The target is a DUF2384 domain-containing protein from Acetobacteraceae.

Target sequence: MRPSDPSRLGFLAALGEGDLGLVDAVREGLPVQVVDDVLETGQLTAAELDRLALPRKTLAHRRALGRLSAEQSDRLVRILRVIHEAEATFANPEKAHRWLRRPTAALADNAPLDLLDTDVGARRVETLLGRIAHGIAA

Starting nanobody, numbered sequentially rather than by an antibody scheme: EVQLVESGGGLVQPGGSLRLSCAASGYTISDLLMGWYRQAPGKGREFVAAISRRGSTEYADSVKGRFTISRDNSKNTVYLQMNSLRAEDTAVYYCAAQLSPLLGRVYWGQGTQVTVSS

This is the structural model for those sequences.
């Protein structure tokens, strides 16, 4: 992949400041348009967003305000970070999104996506992704 | 919706300078990762420079030391100062914005032509 790929704009900014730029963004509250991007790119369905991060009535209120709260932003970023890690681990967005939605014994027959509503759940999923990535490399 | 309008392009001799501006509307750039891309005739769009919300910058190797990206959040504008211009810098320059580094969606401006010719 060439450095000129437009998708690297976000990657390059992350390299400049690591996670600190994202911390600031979360503390200020993400612009509500991030939700539109999540839905349009298919990272989550509206039903999944409603269930895991941002109930429909809450979202309608935040659209009128233009910004998510810091708590809502933190929850959304947690979910998106795990999705991003899954996409990187499988090197295939379709496989990653299927895996995220498939119940697995390693997670007590929960789908990985369904555990992302809590930090503890998200960390379990991240640990499992790390094991998959390590096992693939081994 | 995010709208980006570039300006400041033109014809310039080799060794000359130009300053490009990108005015954003419909959104505040303080929330955005901003950057510049360029496209020469018959070629793909290539990365030129990016600036983060915190002001960290990145440049393509071919422009490093000659180009400087900056942002002025109070004017909702991003700039590209281009010095020591060369013929190979001739391209349409596009402003780009991204709301989240975790998402792949990029918003694009219409482009402004830069021509470096003796």
């Amino acid at each position: 992949m060439r450095p000129s790929d437009p998708s690297r704009l976000g990657f390059l900014a992350a390299l400049g400041e690591g996670d600190l730029g994202l911390v600031d963004a979360v503390r200020e509250g993400l612009p509500v348009q991030v939700v539109d991007d999540v839905l349009e790119t298919g990272q989550l369905t509206a039903a999944e967003l409603d269930r895991l991060a941002l109930p429909r009535k809450t979202l309608a209120h935040r659209r009128a305000l233009g910004r998510l709260s810091a708590e809502q932003s933190d929850r959304l970023v947690r979910i998106l970070r795990v999705i991003h890690e899954a996409e990187a681990t499988f090197a295939n967005p379709e496989k990653a999104h299927r895996w995220l939605r498939r119940p697995t014994a390693a997670l007590a027959d929960n789908a990985p996506l369904d555990l992302l509503d809590t930090d503890v759940g998200a960390r379990r999923v991240e640990t499992l992704l790390g094991r998959i990535a390590h096992g693939i490399a081994a | 919706e995010v709208q980006l309008v570039e300006s400041g392009g033109g014809l310039v001799q080799p060794g000359g300078s130009l300053r490009l501006s990108c005015a954003a509307s419909g959104y505040t750039i303080s929330d955005l990762l901003m950057g510049w891309y360029r496209q020469a005739p018959g070629k793909g769009r290539e990365f030129v420079a990016a600036i983060s919300r915190r002001g960290s910058t990145e440049y393509a190797d071919s422009v490093k030391g000659r180009f400087t990206i900056s942002r002025d959040n109070s004017k909702n504008t991003v700039y590209l100062q281009m010095n020591s211009l060369r013929a190979e810098d001739t391209a349409v320059y596009y402003c780009a914005a991204q709301l989240s580094p975790l998402l792949g969606r990029v918003y694009w401006g219409q482009g402004t032509q830069v021509t470096v010719s003796s």

All structures, and all judgments of whether a change helps, harms or preserves binding, are computed rather than measured.

Problem: Is it true that L103T with V106S would leave the starting nanobody's predicted binding unaffected?

Solution: No, predicted binding drops. In the binder's CDR3, Leu103 originally rests against target Leu80, and Val106 against target Leu9. The mutant cannot be placed reliably on the target, but smaller, polar side chains probably suit these leucines poorly.

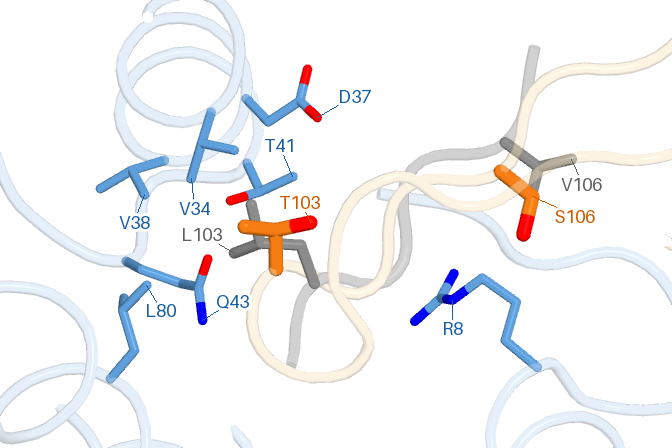
L103T and V106S, with old side chains gray, new ones orange and target residues, including Val34 and Leu80, blue. These views use one predicted model apiece and draw its polar contacts as dashes; the text goes by what most predictions agree on, which may be fewer bonds.

Problem: Identify the impact of Y27K with R54A on predicted binding strength.

Solution: It decreases sharply. Binder Tyr27 in CDR1 lies against target Pro31 and Gln33, while Arg54 in CDR2 touches target Glu17 and Leu20 and forms a salt bridge with Asp24. The mutant has no dependable pose. Losing the ring, the charge pair or both could be responsible.

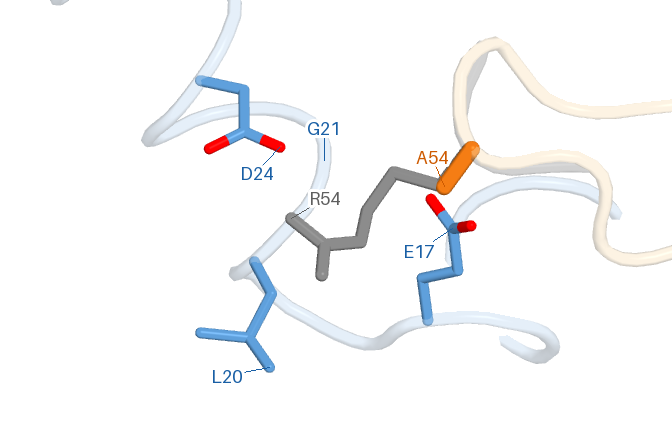
R54A near target Glu17, Leu20 and Asp24.

Problem: Describe how predicted affinity responds to L102E with V106A.

Solution: It holds about steady, so the starting design remains the running best. In CDR3, Leu102's contacts with target Leu80 and Arg81 give way to a glutamate near the like-charged target Asp19, while Ala106 still reaches target Leu9. Binder Leu103 gains target Val77 and binder Trp108 gains target Leu9, which may offset the cost.

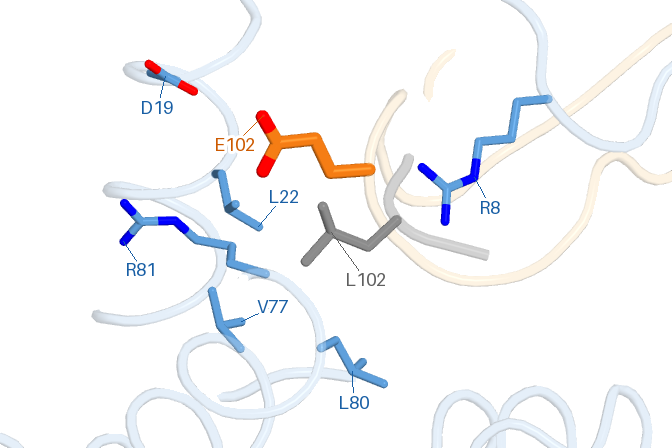
L102E among target Asp19, Leu80 and Arg81.

Problem: Is D31I predicted to be deleterious to binding?

Solution: Yes. Binder Asp31 in CDR1 touches target Pro31 and pairs with target Arg67, though it also lies near the negative target Glu28. Isoleucine yields no reliable pose, suggesting that the salt bridge is worth more than relief from the repulsion.

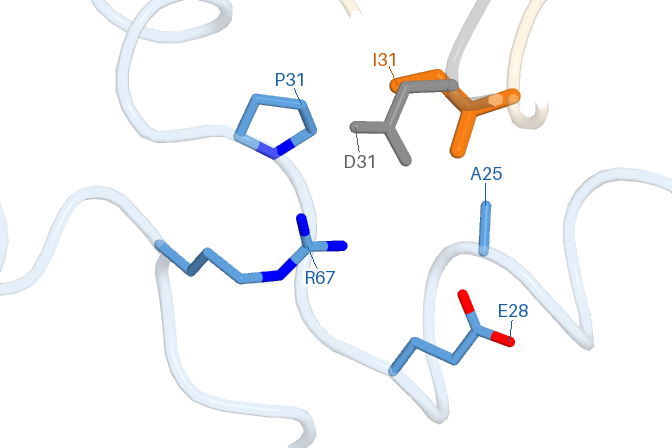
D31I beside target Glu28, Pro31 and Arg67.

Problem: Would Q98F with R105A leave predicted binding unaffected?

Solution: No, it drops steeply. In CDR3, Gln98 only grazes target Leu9, whereas Arg105 forms salt bridges with target Asp37 and Glu40. The mutant's placement is uncertain, and the lost charge cannot be separated from the added bulk at 98.

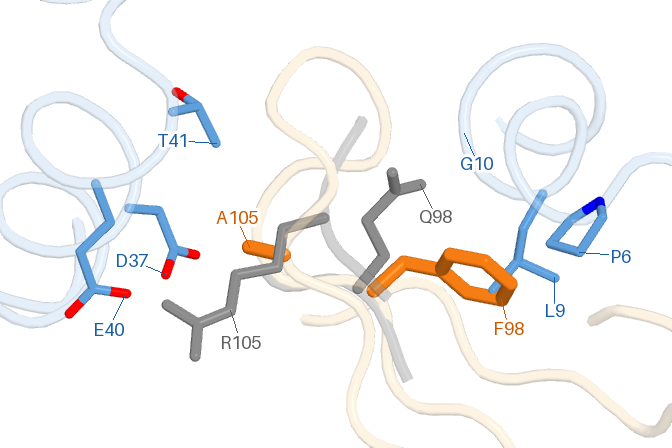
Q98F and R105A with target Leu9, Asp37 and Glu40.

Problem: Identify the impact of G104K on modelled binding strength.

Solution: It increases, and this mutant becomes the running best. Gly104 in CDR3 has no consistent partner, but lysine lies along target Thr41 and Gln43 and forms a salt bridge with Glu87. The backbone of binder Leu102 also gains a hydrogen bond to target Gln43. These gains apparently outweigh binder Leu103 leaving target Leu80 and binder Arg105 losing its bridge to target Asp37.

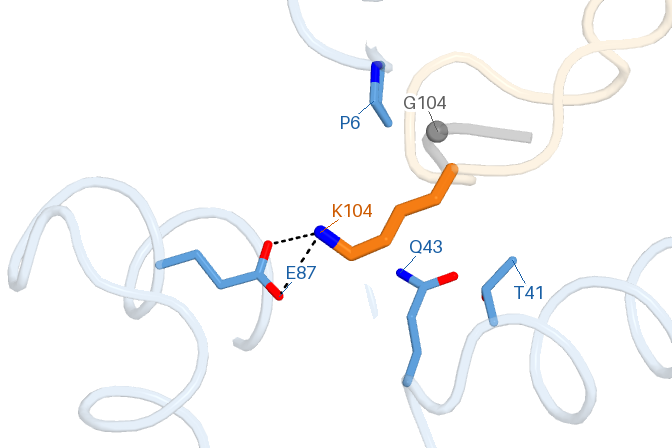
G104K beside target Thr41, Gln43 and Glu87.

Problem: Describe what Y107N does to predicted affinity.

Solution: It falls. Tyr107 in CDR3 hydrogen-bonds to target Asp37, whereas asparagine, probably too short, makes no lasting contact. Binder Arg105 recovers its salt bridge to that aspartate, evidently without making up the loss.

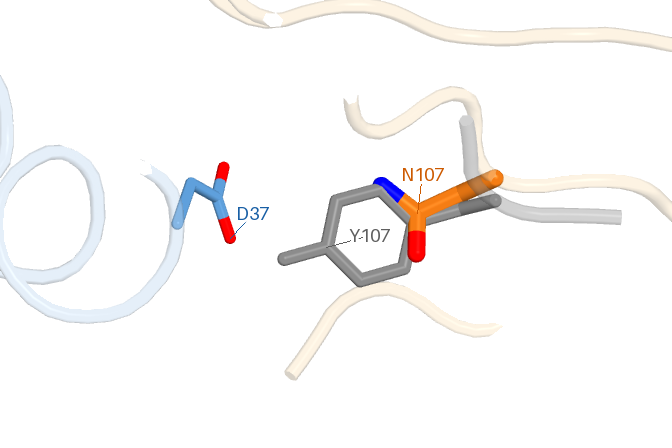
Y107N near target Asp37.

Problem: Is K104S expected to harm binding?

Solution: Yes, it is predicted to be deleterious. Serine merely brushes target Thr41 and Gln43 and lacks lysine's salt bridge to Glu87. This supports the inference that binder position 104 benefits from reach and positive charge.

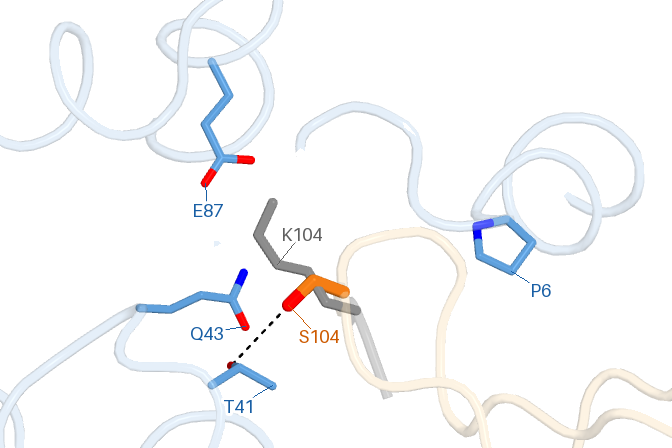
K104S with target Thr41, Gln43 and Glu87.

Problem: Is it true that P101H would leave modelled binding unaffected?

Solution: No, it rises, and His101 joins Lys104 in the running best. Pro101 in CDR3 sits against target Ala13 and Glu17, while histidine only skims target Leu12, Glu17 and His84. The nanobody shifts, bringing its Tyr37 and Arg45 onto target Pro6 and its Ala96 onto target Phe11, while its Leu99 leaves target Gln33. Histidine's own contacts do not explain the gain, which may come from this repositioning.

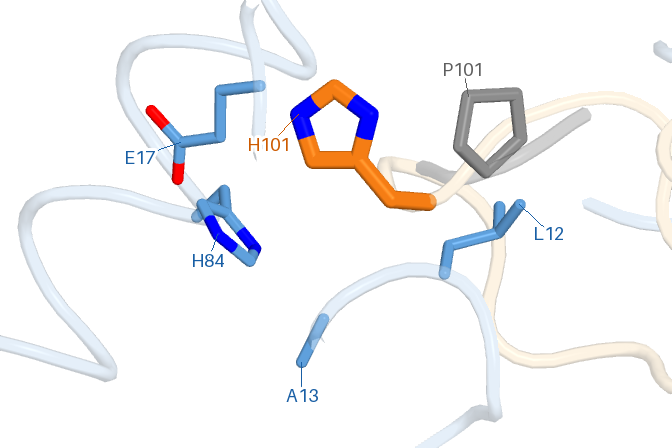
P101H among target Leu12, Ala13, Glu17 and His84.

Problem: Identify the impact of Q98I with L103I on predicted binding strength.

Solution: It increases, and both CDR3 changes are carried forward. Gln98 contacts target Phe11, whereas Ile98 meets target Leu12, a plausible hydrophobic match. Ile103 keeps leucine's contacts with target Val34 and Leu80. The binder moves again: its Tyr27 hydrogen-bonds to target Asp37, its Leu33 and Ser52 reach target Gly16 and Leu15 respectively, and its Tyr37 and Arg45 leave target Pro6. Neither change can be credited alone.

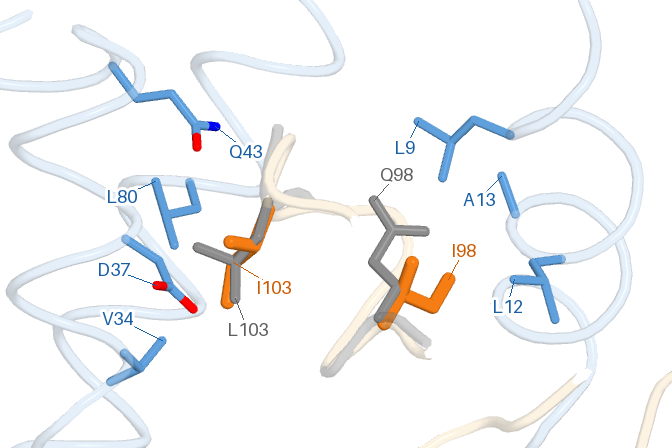
Q98I and L103I with target Leu12, Val34 and Leu80.

Problem: Describe the effect of H101F with K104G on predicted affinity.

Solution: It falls a long way. In the running best, His101 now nestles against target Ala13, Gly16, Glu17 and His84. Phenylalanine instead meets target Leu12 and Leu22 in a shifted complex. Glycine gives up Lys104's salt bridge to target Glu87 and backbone hydrogen bond to target Gln43. Losing lysine probably contributes, as with K104S, but phenylalanine's share is unknown.

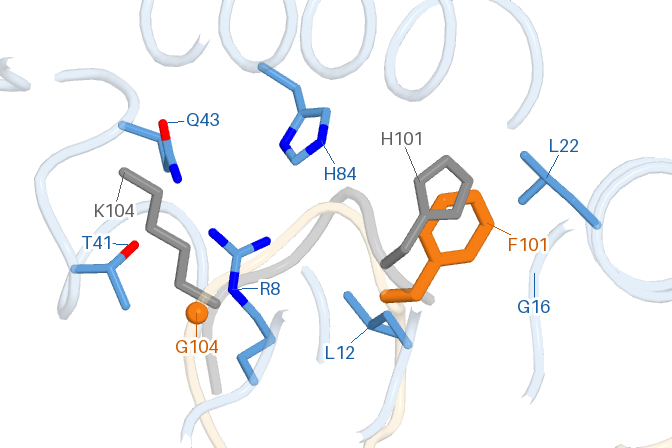
H101F and K104G near target Leu12, Leu22, Gln43 and His84.

Problem: Is L102A deleterious to predicted binding?

Solution: Yes, severely. Leu102 in CDR3 presses against target Leu80, Arg81 and His84, and its backbone hydrogen-bonds to target Gln43. Alanine gives no trustworthy pose. Since glutamate is tolerated here in an earlier mutant, alongside V106A, side-chain size may matter more than strict hydrophobicity.

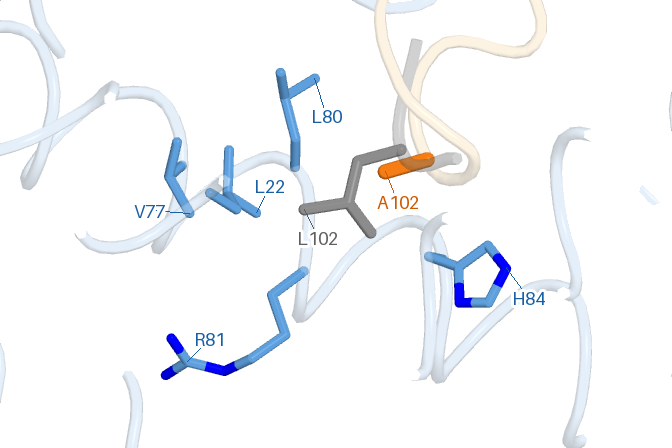
L102A beside target Leu80, Arg81 and His84.

Problem: Would Y27L with S56N leave computed binding as it is?

Solution: No, it rises, and both changes enter the running best. In CDR1, Leu27 retains tyrosine's contacts with target Pro31 and Gln33 but not its hydrogen bond to Asp37. In CDR2, position 56 hardly reaches target Leu15 before or after. Binder Val2 and Leu99 gain contact with target Gln33, and binder Tyr107 hydrogen-bonds to it. The smaller leucine may let these neighbours close in, though its effect is not isolated.

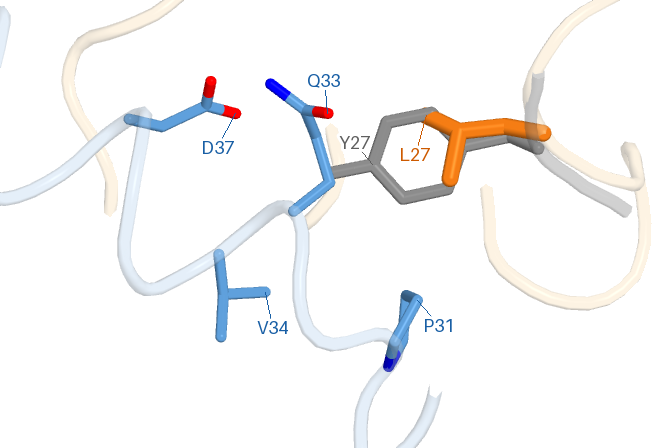
Y27L with target Pro31, Gln33 and Asp37.

Problem: Identify the impact of G35N on expected binding strength.

Solution: It decreases greatly. Gly35, at the end of CDR1, makes only glancing contact with target Leu12, and the mutant has no convincing placement. So slight a contact does not explain the loss. There may be no room for asparagine's side chain.

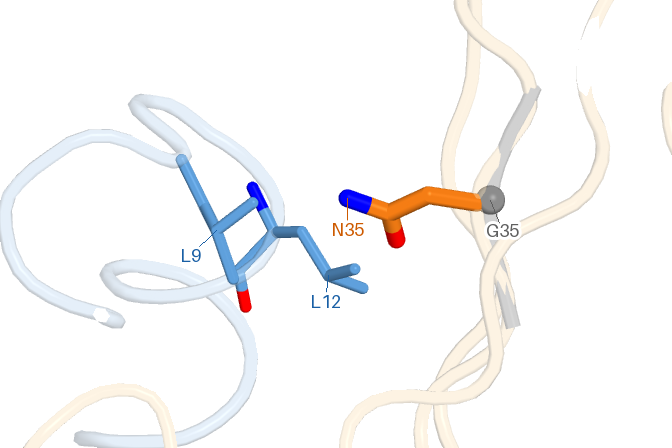
G35N near target Leu9 and Leu12.

Problem: Describe what happens to predicted affinity with L99A.

Solution: It falls sharply. Leu99 in CDR3 covers target Pro31, Gln33 and Val34. No reliable complex emerges with alanine, which is probably too small to cover this largely nonpolar patch.

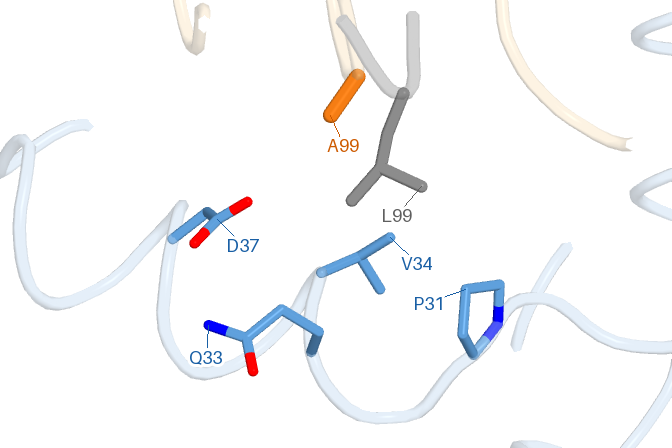
L99A beside target Pro31, Gln33 and Val34.

The overall best carries Y27L, S56N, Q98I, P101H, L103I and G104K. It is predicted to bind far better than the start, with a confidently modelled interface.

Final sequence: EVQLVESGGGLVQPGGSLRLSCAASGLTISDLLMGWYRQAPGKGREFVAAISRRGNTEYADSVKGRFTISRDNSKNTVYLQMNSLRAEDTAVYYCAAILSHLIKRVYWGQGTQVTVSS

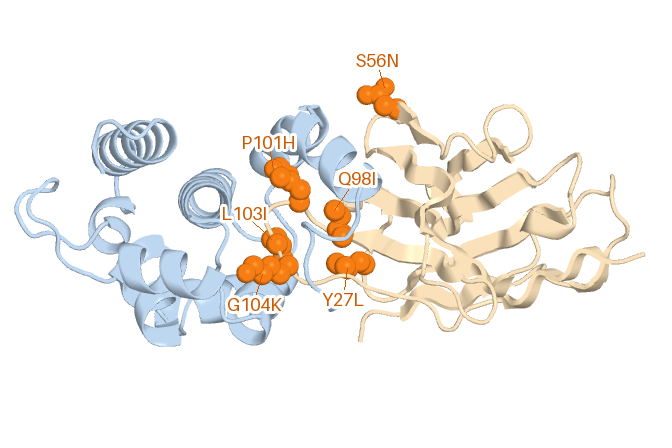
The final complex, with the target pale blue, the binder pale orange and side chains that differ from the start as orange spheres.

The predictions favor an interface carried mainly by CDR3. Its nonpolar side chains cover several target patches: Ile98 meets Leu12, Leu99 meets Pro31 and Val34, and Ile103 meets Val34 and Leu80. Binder position 102 appears to need more bulk than alanine against target Leu80, Arg81 and His84. Histidine is preferred to proline at binder position 101, and leucine at 27 suits target Pro31 and Gln33.

Around these contacts, the predictions favor complementary charges and hydrogen bonds. Single changes support binder Lys104 facing target Glu87, binder Asp31 facing target Arg67, and binder Tyr107 reaching target Asp37. Binder Arg54 and Arg105 pair with target Asp24 and Glu40 respectively and look worth keeping, though each is replaced only alongside another change. Binder Arg53, paired with target Asp19, is untested.

In the binder, the predictions argue against shrinking Leu99 or Leu102 to alanine, shortening Lys104 or Tyr107, removing the charge at 31, or replacing Gly35 with asparagine. Making 103 and 106 small and polar together is also disfavored.